Biochemist: The target is a DUF1064 domain-containing protein: MDGYTFDSLSEARRYGELKIEELAGNISALKVHPRFCLDVNGVHVCDYEADFTYCRNGRFVVEDVKSTATVTRLYRVKKKLMLAVLGITIQEVYGT

The starting binder is a nanobody, numbered sequentially along its chain: EVQLVESGGGLVQAGGSLRLSCVASGITVRYAALAWYRQPPGNERDWVATIAVGKITYADSVKGRFTVSRDNAKNTLYLQMNSLEPEDTATYYCWDNQNRIWGQGTLVTVSS

The two are predicted to dock like this:
Amino acid sequence: MDGYTFDSLSEARRYGELKIEELAGNISALKVHPRFCLDVNGVHVCDYEADFTYCRNGRFVVEDVKSTATVTRLYRVKKKLMLAVLGITIQEVYGT
Amino acid sequence: EVQLVESGGGLVQAGGSLRLSCVASGITVRYAALAWYRQPPGNERDWVATIAVGKITYADSVKGRFTVSRDNAKNTLYLQMNSLEPEDTATYYCWDNQNRIWGQGTLVTVSS
């Protein structure tokens, strides 16, 4: 889909929805699989790869498409680091 | 193409102040996670400060003396350095967390 490879049908479906919103002008700067360095006081701990980032109503959104089966221990640690290190609360979107 | 261009370095007496600028292109500073690093002569790069969407953090050695800020209209990151010490002598670099791009650096020399 537009040269991207998605990890699930839910992620691919969400991309289609976000692309429609971008074309309609409701969001901007849509990125797929953006990576964040999670460094604590200059020491690299890990990377976090979000599903999407975009801007909506002047706010920067970091989005991850989840199901109950994909909320792993490692994901929960990275979610905490995103908040603690970068001040970013991940928007979790559950596939239906 | 992402580019970061530092400026504002120079020679300053101990106790003085200096403000560095990092002008960005190819990214929007408002939404970026950016950092300042410094490399003292003959040493490795040391982390100075990070500014992200919801958080600003500083190395212990600069807390209370240095302030990071940004001007979104000018797409520019700033480092205000006060109470400078000779140990602050270094080349200062701007760094983009997401694209992993360095600027070319600007030299700060603090004389005693």

Structural biologist: Every structure and binding effect here comes from a prediction model, not a laboratory measurement.

Biochemist: The binder's Y31 in CDR1 rests against target C55 and F60, and its Q98 in CDR3 against target F36. Is the Y31W, Q98V variant worth synthesizing for tighter binding?

Structural biologist: Likely yes; it is predicted to bind better and becomes the parent. W31 keeps both contacts and also reaches target G58 and R59, while V98 stays against F36. A broader ring and a nonpolar valine plausibly suit these aromatic patches, but either mutation could be responsible.

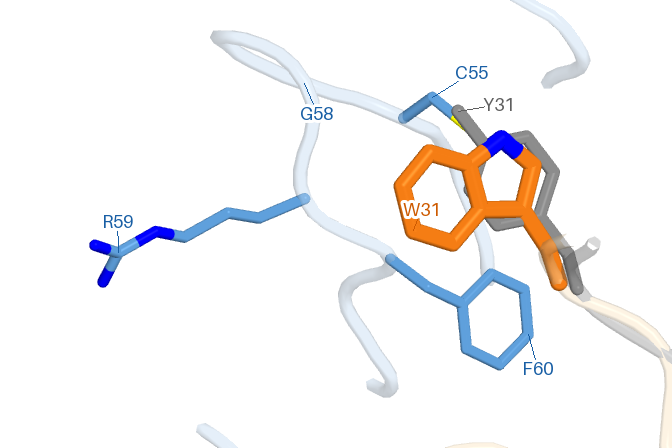
Y31W beside target C55, G58, R59 and F60, with the old side chain gray, the new one orange and target residues blue. In every panel, a dashed line is a polar contact in that particular model; the text follows the consensus of the predictions, so the two can differ.

Biochemist: In CDR2, the binder's K55 hydrogen-bonds to the backbone of target A84 and lies along V85 and L86. Say whether K55Y raises binding.

Structural biologist: It doesn't; predicted binding falls sharply, with no reliable placement for the binder. A rigid ring probably cannot copy lysine's flexible reach to that backbone.

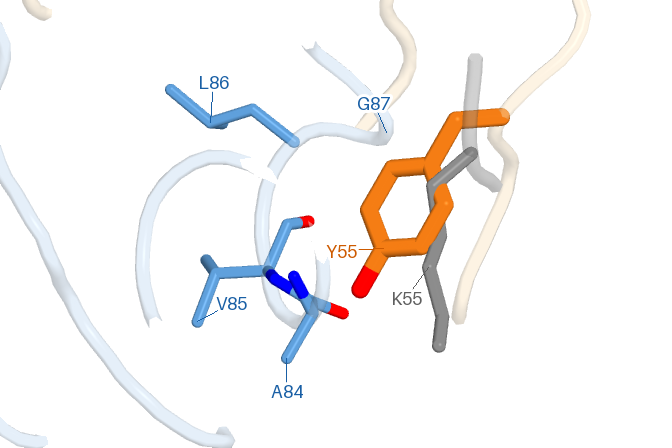
K55Y laid onto the parent's pose, with target A84, V85, L86 and G87.

Biochemist: Binder W31 covers target C55, G58, R59 and F60, while N97 in CDR3 touches target C37 and hydrogen-bonds to its backbone. True or false: W31T with N97P would outperform the parent.

Structural biologist: False; it is expected to underperform badly, and no convincing complex emerges. Threonine offers far less surface and proline cannot donate a hydrogen bond, so either could be at fault.

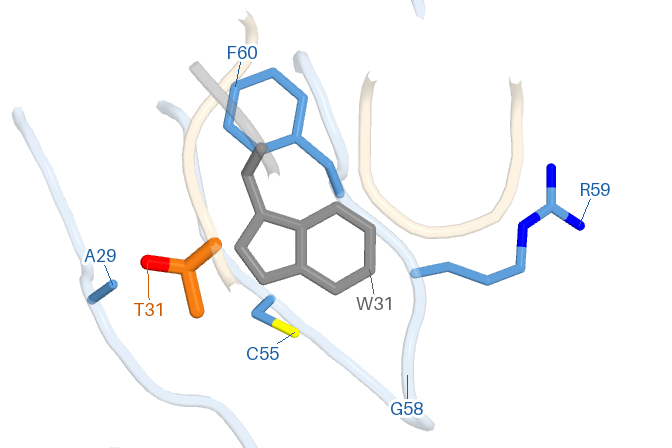
W31T with target A29, C55, G58, R59 and F60.

Biochemist: Does W31H alone damage that same patch of the interface?

Structural biologist: Yes, binding likely suffers. H31 still meets target C55 and F60 but no longer reaches G58 or R59. The smaller, more polar ring probably buries less nonpolar surface.

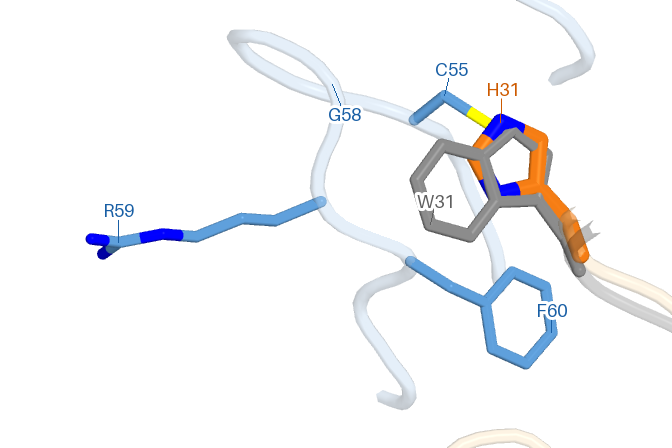
W31H with target C55, G58, R59 and F60.

Biochemist: The binder's A33 in CDR1 just grazes target L86, and its N99 in CDR3 grazes target K31. What does A33Y with N99S do to binding?

Structural biologist: It greatly weakens predicted binding, leaving the pose uncertain. I suspect tyrosine is too big for alanine's space, though the serine's part is not isolated.

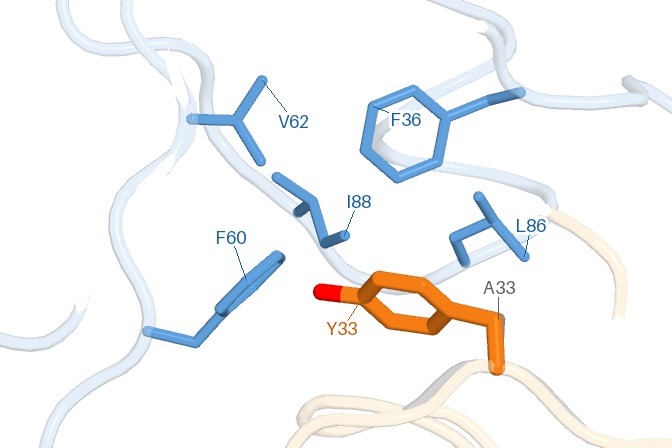
A33Y with target F36, F60, V62, L86 and I88.

Biochemist: Binder R30 in CDR1 only brushes target G58, and A52 in CDR2 sits against target L86. If I order R30E with A52S, should it bind better or worse than the parent?

Structural biologist: Better, by prediction, so both mutations join the parent. E30 has no lasting target contact, while S52 stays against L86 and adds a hydrogen bond to its backbone. That bond from a small hydroxyl is an appealing explanation, but the charge reversal could also contribute.

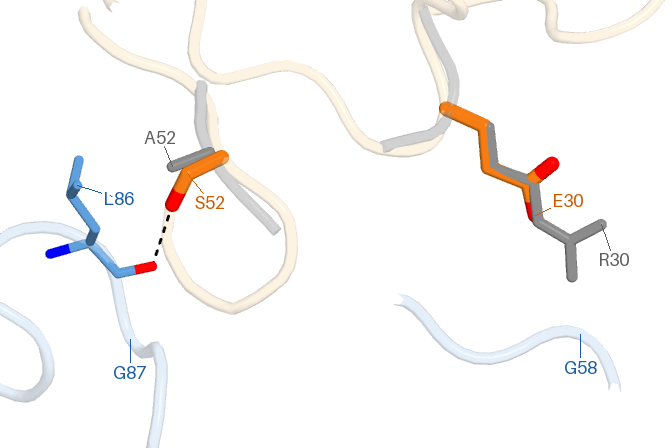
A52S and R30E with target G58, L86 and G87.

Biochemist: The binder's V53 in CDR2 leans on target F60, and its W95 in CDR3 on target C37. Is V53P with W95Y worth making?

Structural biologist: No, it probably binds far worse, and the model cannot dock it convincingly. Proline may distort CDR2, or tyrosine may cover C37 less well than tryptophan.

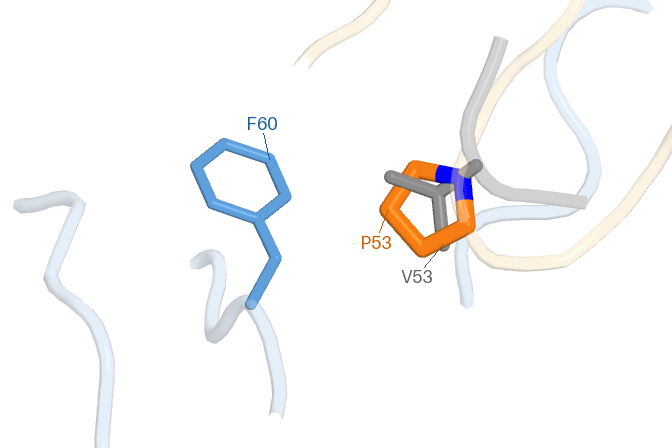
V53P with target F60.

Biochemist: Binder T50 in CDR2 makes only glancing contact with target L86. Say whether T50Y raises binding.

Structural biologist: It doesn't; it lowers computed binding considerably. Y50 touches and hydrogen-bonds to target D39, but the backbone hydrogen bond between binder G54 and target L86 disappears. The large ring may nudge CDR2 out of position, costing more than its new bond provides.

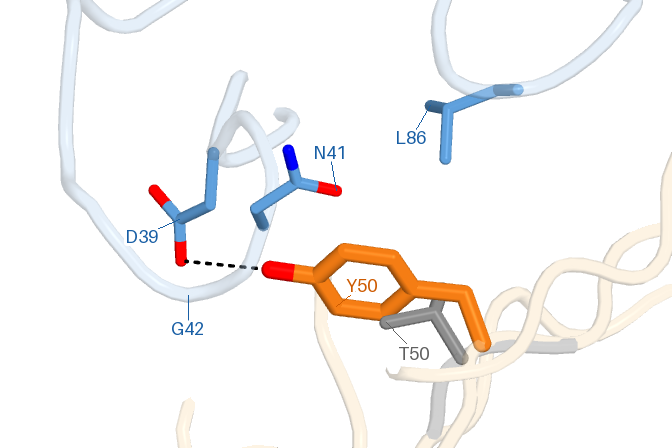
T50Y with target D39, N41, G42 and L86.

Biochemist: Binder V53 contacts target F60, while K55 bonds to the target's A84 backbone and lies on L86. True or false: V53M with K55S would beat the parent.

Structural biologist: False; it is predicted to fall far short. M53 reaches target I88 as well as F60. S55 bonds to the backbone of target V85, giving up both lysine contacts. Given K55Y, I suspect the missing lysine, although methionine may share the blame.

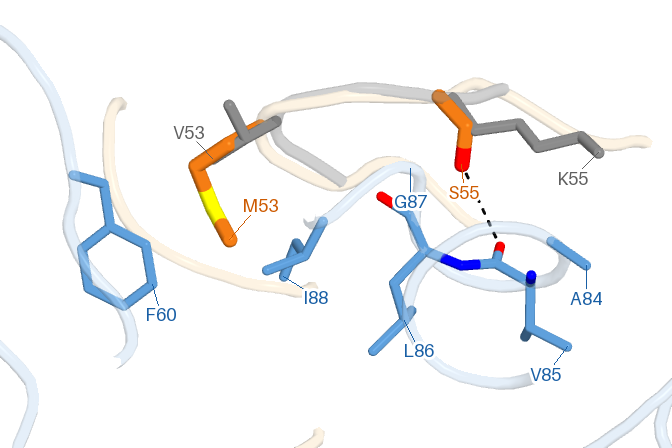
K55S and V53M with target F60, A84, V85, L86, G87 and I88.

Biochemist: Binder W31 now rests on target C55 and F60. In CDR3, R100 touches target C37 and forms a salt bridge with D47, despite the like-charged R35 nearby. Does W31L with R100N damage the interface?

Structural biologist: Yes, binding likely suffers severely, and no dependable pose remains. The variant loses both the broad ring and the charge that pairs with D47; either loss could matter.

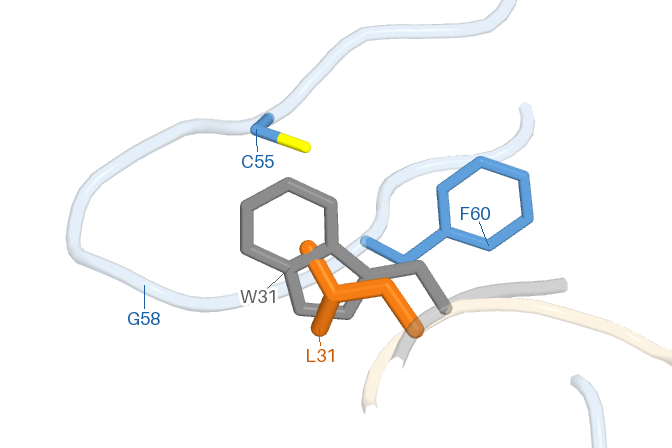
W31L with target C55, G58 and F60.

Biochemist: Back to binder A33, which only skims target L86. What does A33V do to binding?

Structural biologist: It strengthens predicted binding and is carried forward. V33 nestles against target F36 and L86, and binder V53 gains contact with target I88, although the backbone bond from binder G54 to L86 is lost. Valine seems to fill a hydrophobic gap that tyrosine may overfill. Losing the G54 bond is evidently tolerable, so it may not fully explain T50Y.

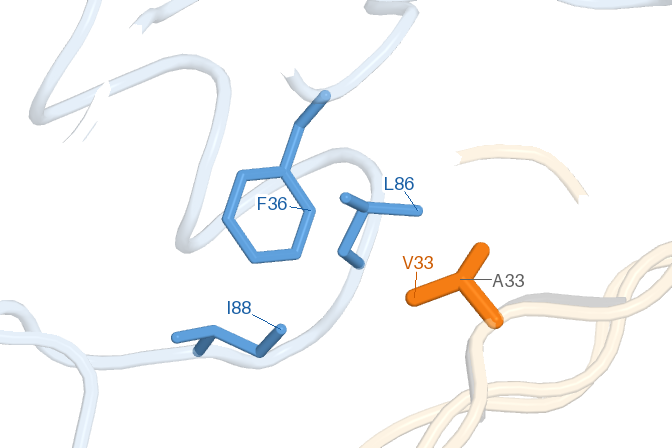
A33V with target F36, L86 and I88.

Biochemist: Binder V98 now touches target P34 and F36. R100 keeps its C37 contact and D47 salt bridge, and also bonds to the target's R35 backbone. Would V98L with R100Q bind better or worse?

Structural biologist: Much worse, according to the model. L98 retains only F36, and Q100 only C37. Losing arginine's salt bridge and backbone bond probably outweighs any relief of repulsion from R35, but the lost P34 contact could count too.

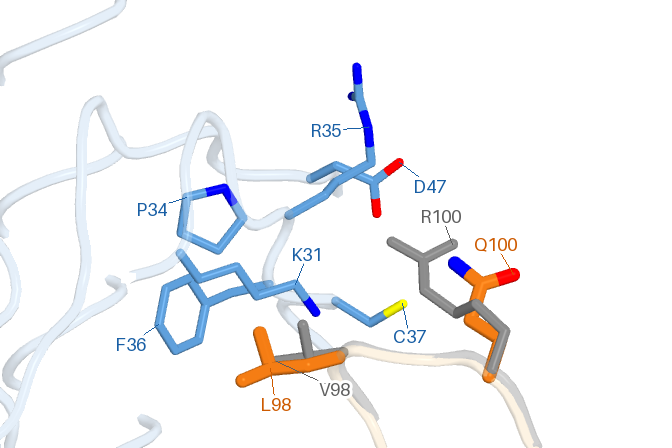
V98L and R100Q with target K31, P34, R35, F36, C37 and D47.

Biochemist: Binder N97 holds the target's C37 backbone, next to V98 on target P34 and F36. Is N97L with V98F worth synthesizing?

Structural biologist: No, it probably binds much more weakly, with no trustworthy binding mode. Leucine's side chain cannot hydrogen-bond, and phenylalanine may crowd the space valine occupies.

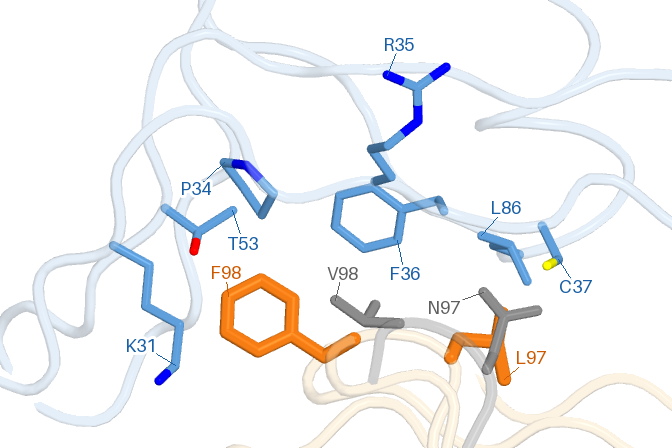
V98F and N97L with target K31, P34, R35, F36, C37, T53 and L86.

Biochemist: Binder N99 has just a slight contact with target K31. Say whether N99P raises binding.

Structural biologist: It doesn't; predicted binding goes down. P99 makes no persistent target contact, but so small a loss hardly explains the result. Proline may constrain the loop between binder V98 and R100 unfavorably.

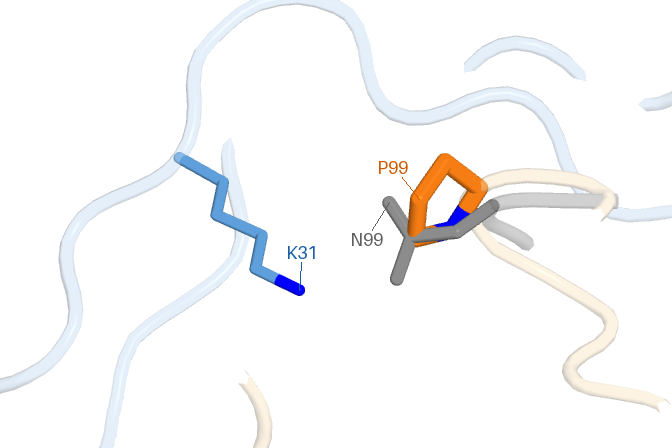
N99P with target K31.

Biochemist: Binder W31 still lies against target C55 and F60. True or false: W31K would outperform the parent.

Structural biologist: False; it is expected to underperform. The new lysine keeps both contacts and bonds to the target's G58 backbone, while binder V33 loses touch with target L86. As with histidine, reaching the same residues seems a poor substitute for tryptophan's broad face.

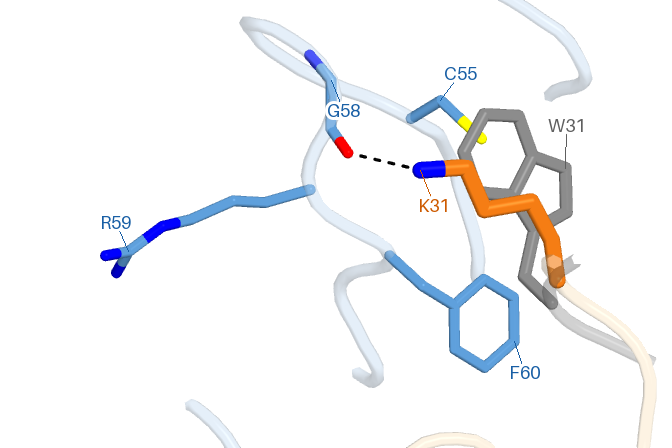
W31K with target C55, G58, R59 and F60.

Biochemist: Binder S52 touches target L86 and bonds to its backbone, while G54 brushes target L86 and G87. Does S52Y with G54M damage the interface?

Structural biologist: Yes, binding likely suffers heavily, and the binder finds no credible position. Two bulky side chains probably leave CDR2 unable to approach the target backbone, though neither is assessed alone.

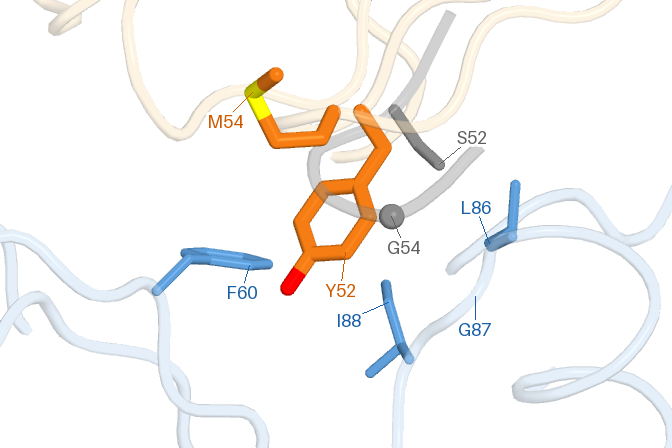
S52Y and G54M with target F60, L86, G87 and I88.

Biochemist: What does N99Q do, given the binder asparagine's marginal contact with target K31?

Structural biologist: Nothing notable; predicted binding holds steady, and the parent keeps N99. Q99 grazes target K31 in the same way. A similar amide seems acceptable here, consistent with proline's problem being loop shape.

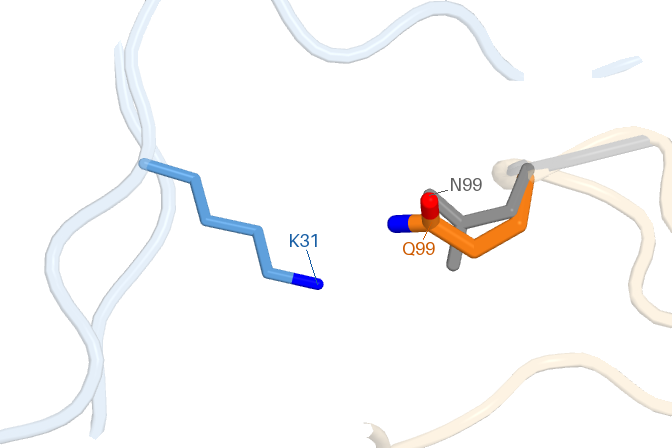
N99Q with target K31.

Biochemist: Binder N97 both touches target C37 and bonds to its backbone. If I order N97P on its own, should it bind better or worse?

Structural biologist: Far worse in the prediction, with no well-defined complex. Proline removes the side-chain amide and restricts the loop, and either could loosen the hold on C37. This mutation could therefore account for the earlier W31T, N97P result by itself.

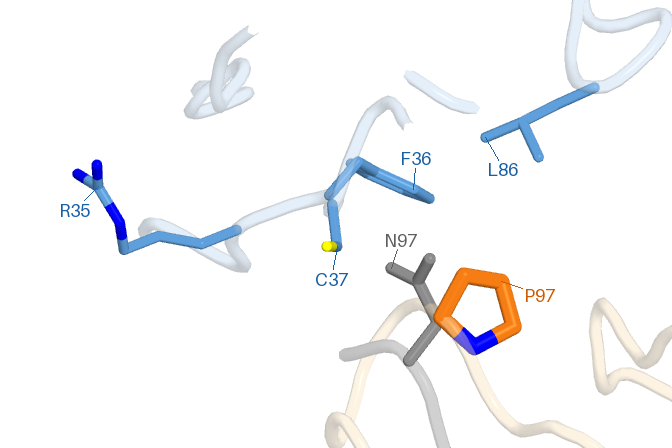
N97P with target R35, F36, C37 and L86.

Biochemist: Binder S52 bonds to and touches target L86, and V98 sits against target P34 and F36. Is S52T with V98Q worth making?

Structural biologist: No, it probably binds far worse. T52 preserves serine's contacts, but Q98 keeps only F36. Elsewhere, binder V33 loses target L86, V53 loses I88, and R100 loses its bond to the R35 backbone. The extra methyl or the returning glutamine may shift the whole binder.

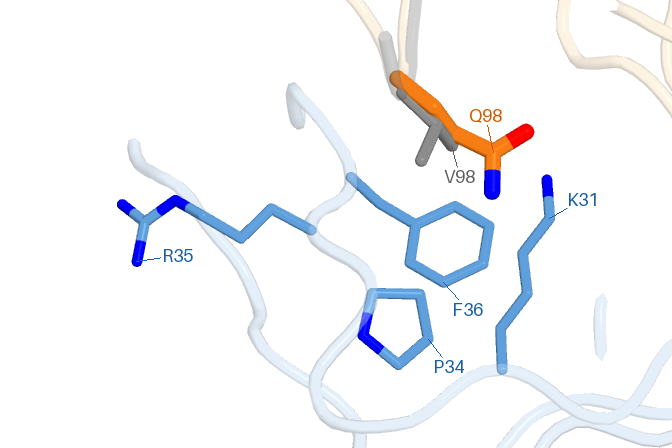
V98Q with target K31, P34, R35 and F36.

Biochemist: Which design comes out best overall?

Structural biologist: The one carrying R30E, Y31W, A33V, A52S and Q98V. It is predicted to bind far better than the starting nanobody, with a confidently modelled interface: EVQLVESGGGLVQAGGSLRLSCVASGITVEWAVLAWYRQPPGNERDWVATISVGKITYADSVKGRFTVSRDNAKNTLYLQMNSLEPEDTATYYCWDNVNRIWGQGTLVTVSS

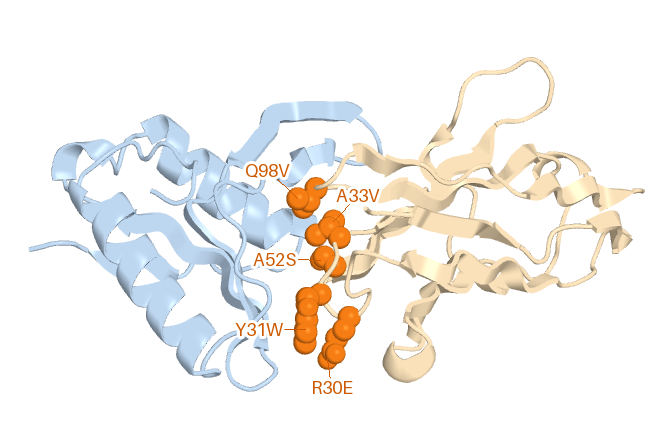
The whole final complex, with the target pale blue, the binder pale orange and side chains that differ from the start as orange spheres.

Biochemist: So what does this target want from a binder?

Structural biologist: The predictions favor well-fitted nonpolar side chains. Binder W31 supplies a broad aromatic face for target C55 and F60. Compact valines cover the rest of the hydrophobic surface: V33 meets target F36 and L86, V53 meets F60 and I88, and V98 meets P34 and F36. Binder W95 rests on target C37, and framework W47 on N41 and G42.

They also favor polar groups that reach the target's backbone: a small S52 for L86, a long K55 for A84, and the N97 amide for C37. Binder R100 bonds to the R35 backbone and provides the positive charge for target D47. The evidence is most direct at binder positions 31, 33, 55 and 97, where single mutations alter predicted binding; support for 52, 53, 95, 98 and 100 comes from paired changes.

The predictions argue against histidine or lysine at binder position 31, tyrosine at 50 or 55, and proline at 97 or 99. Less directly, they discourage large side chains at 33, 52 and 54, and removing the charge at 100. An added hydrogen bond is not enough when the surrounding fit deteriorates.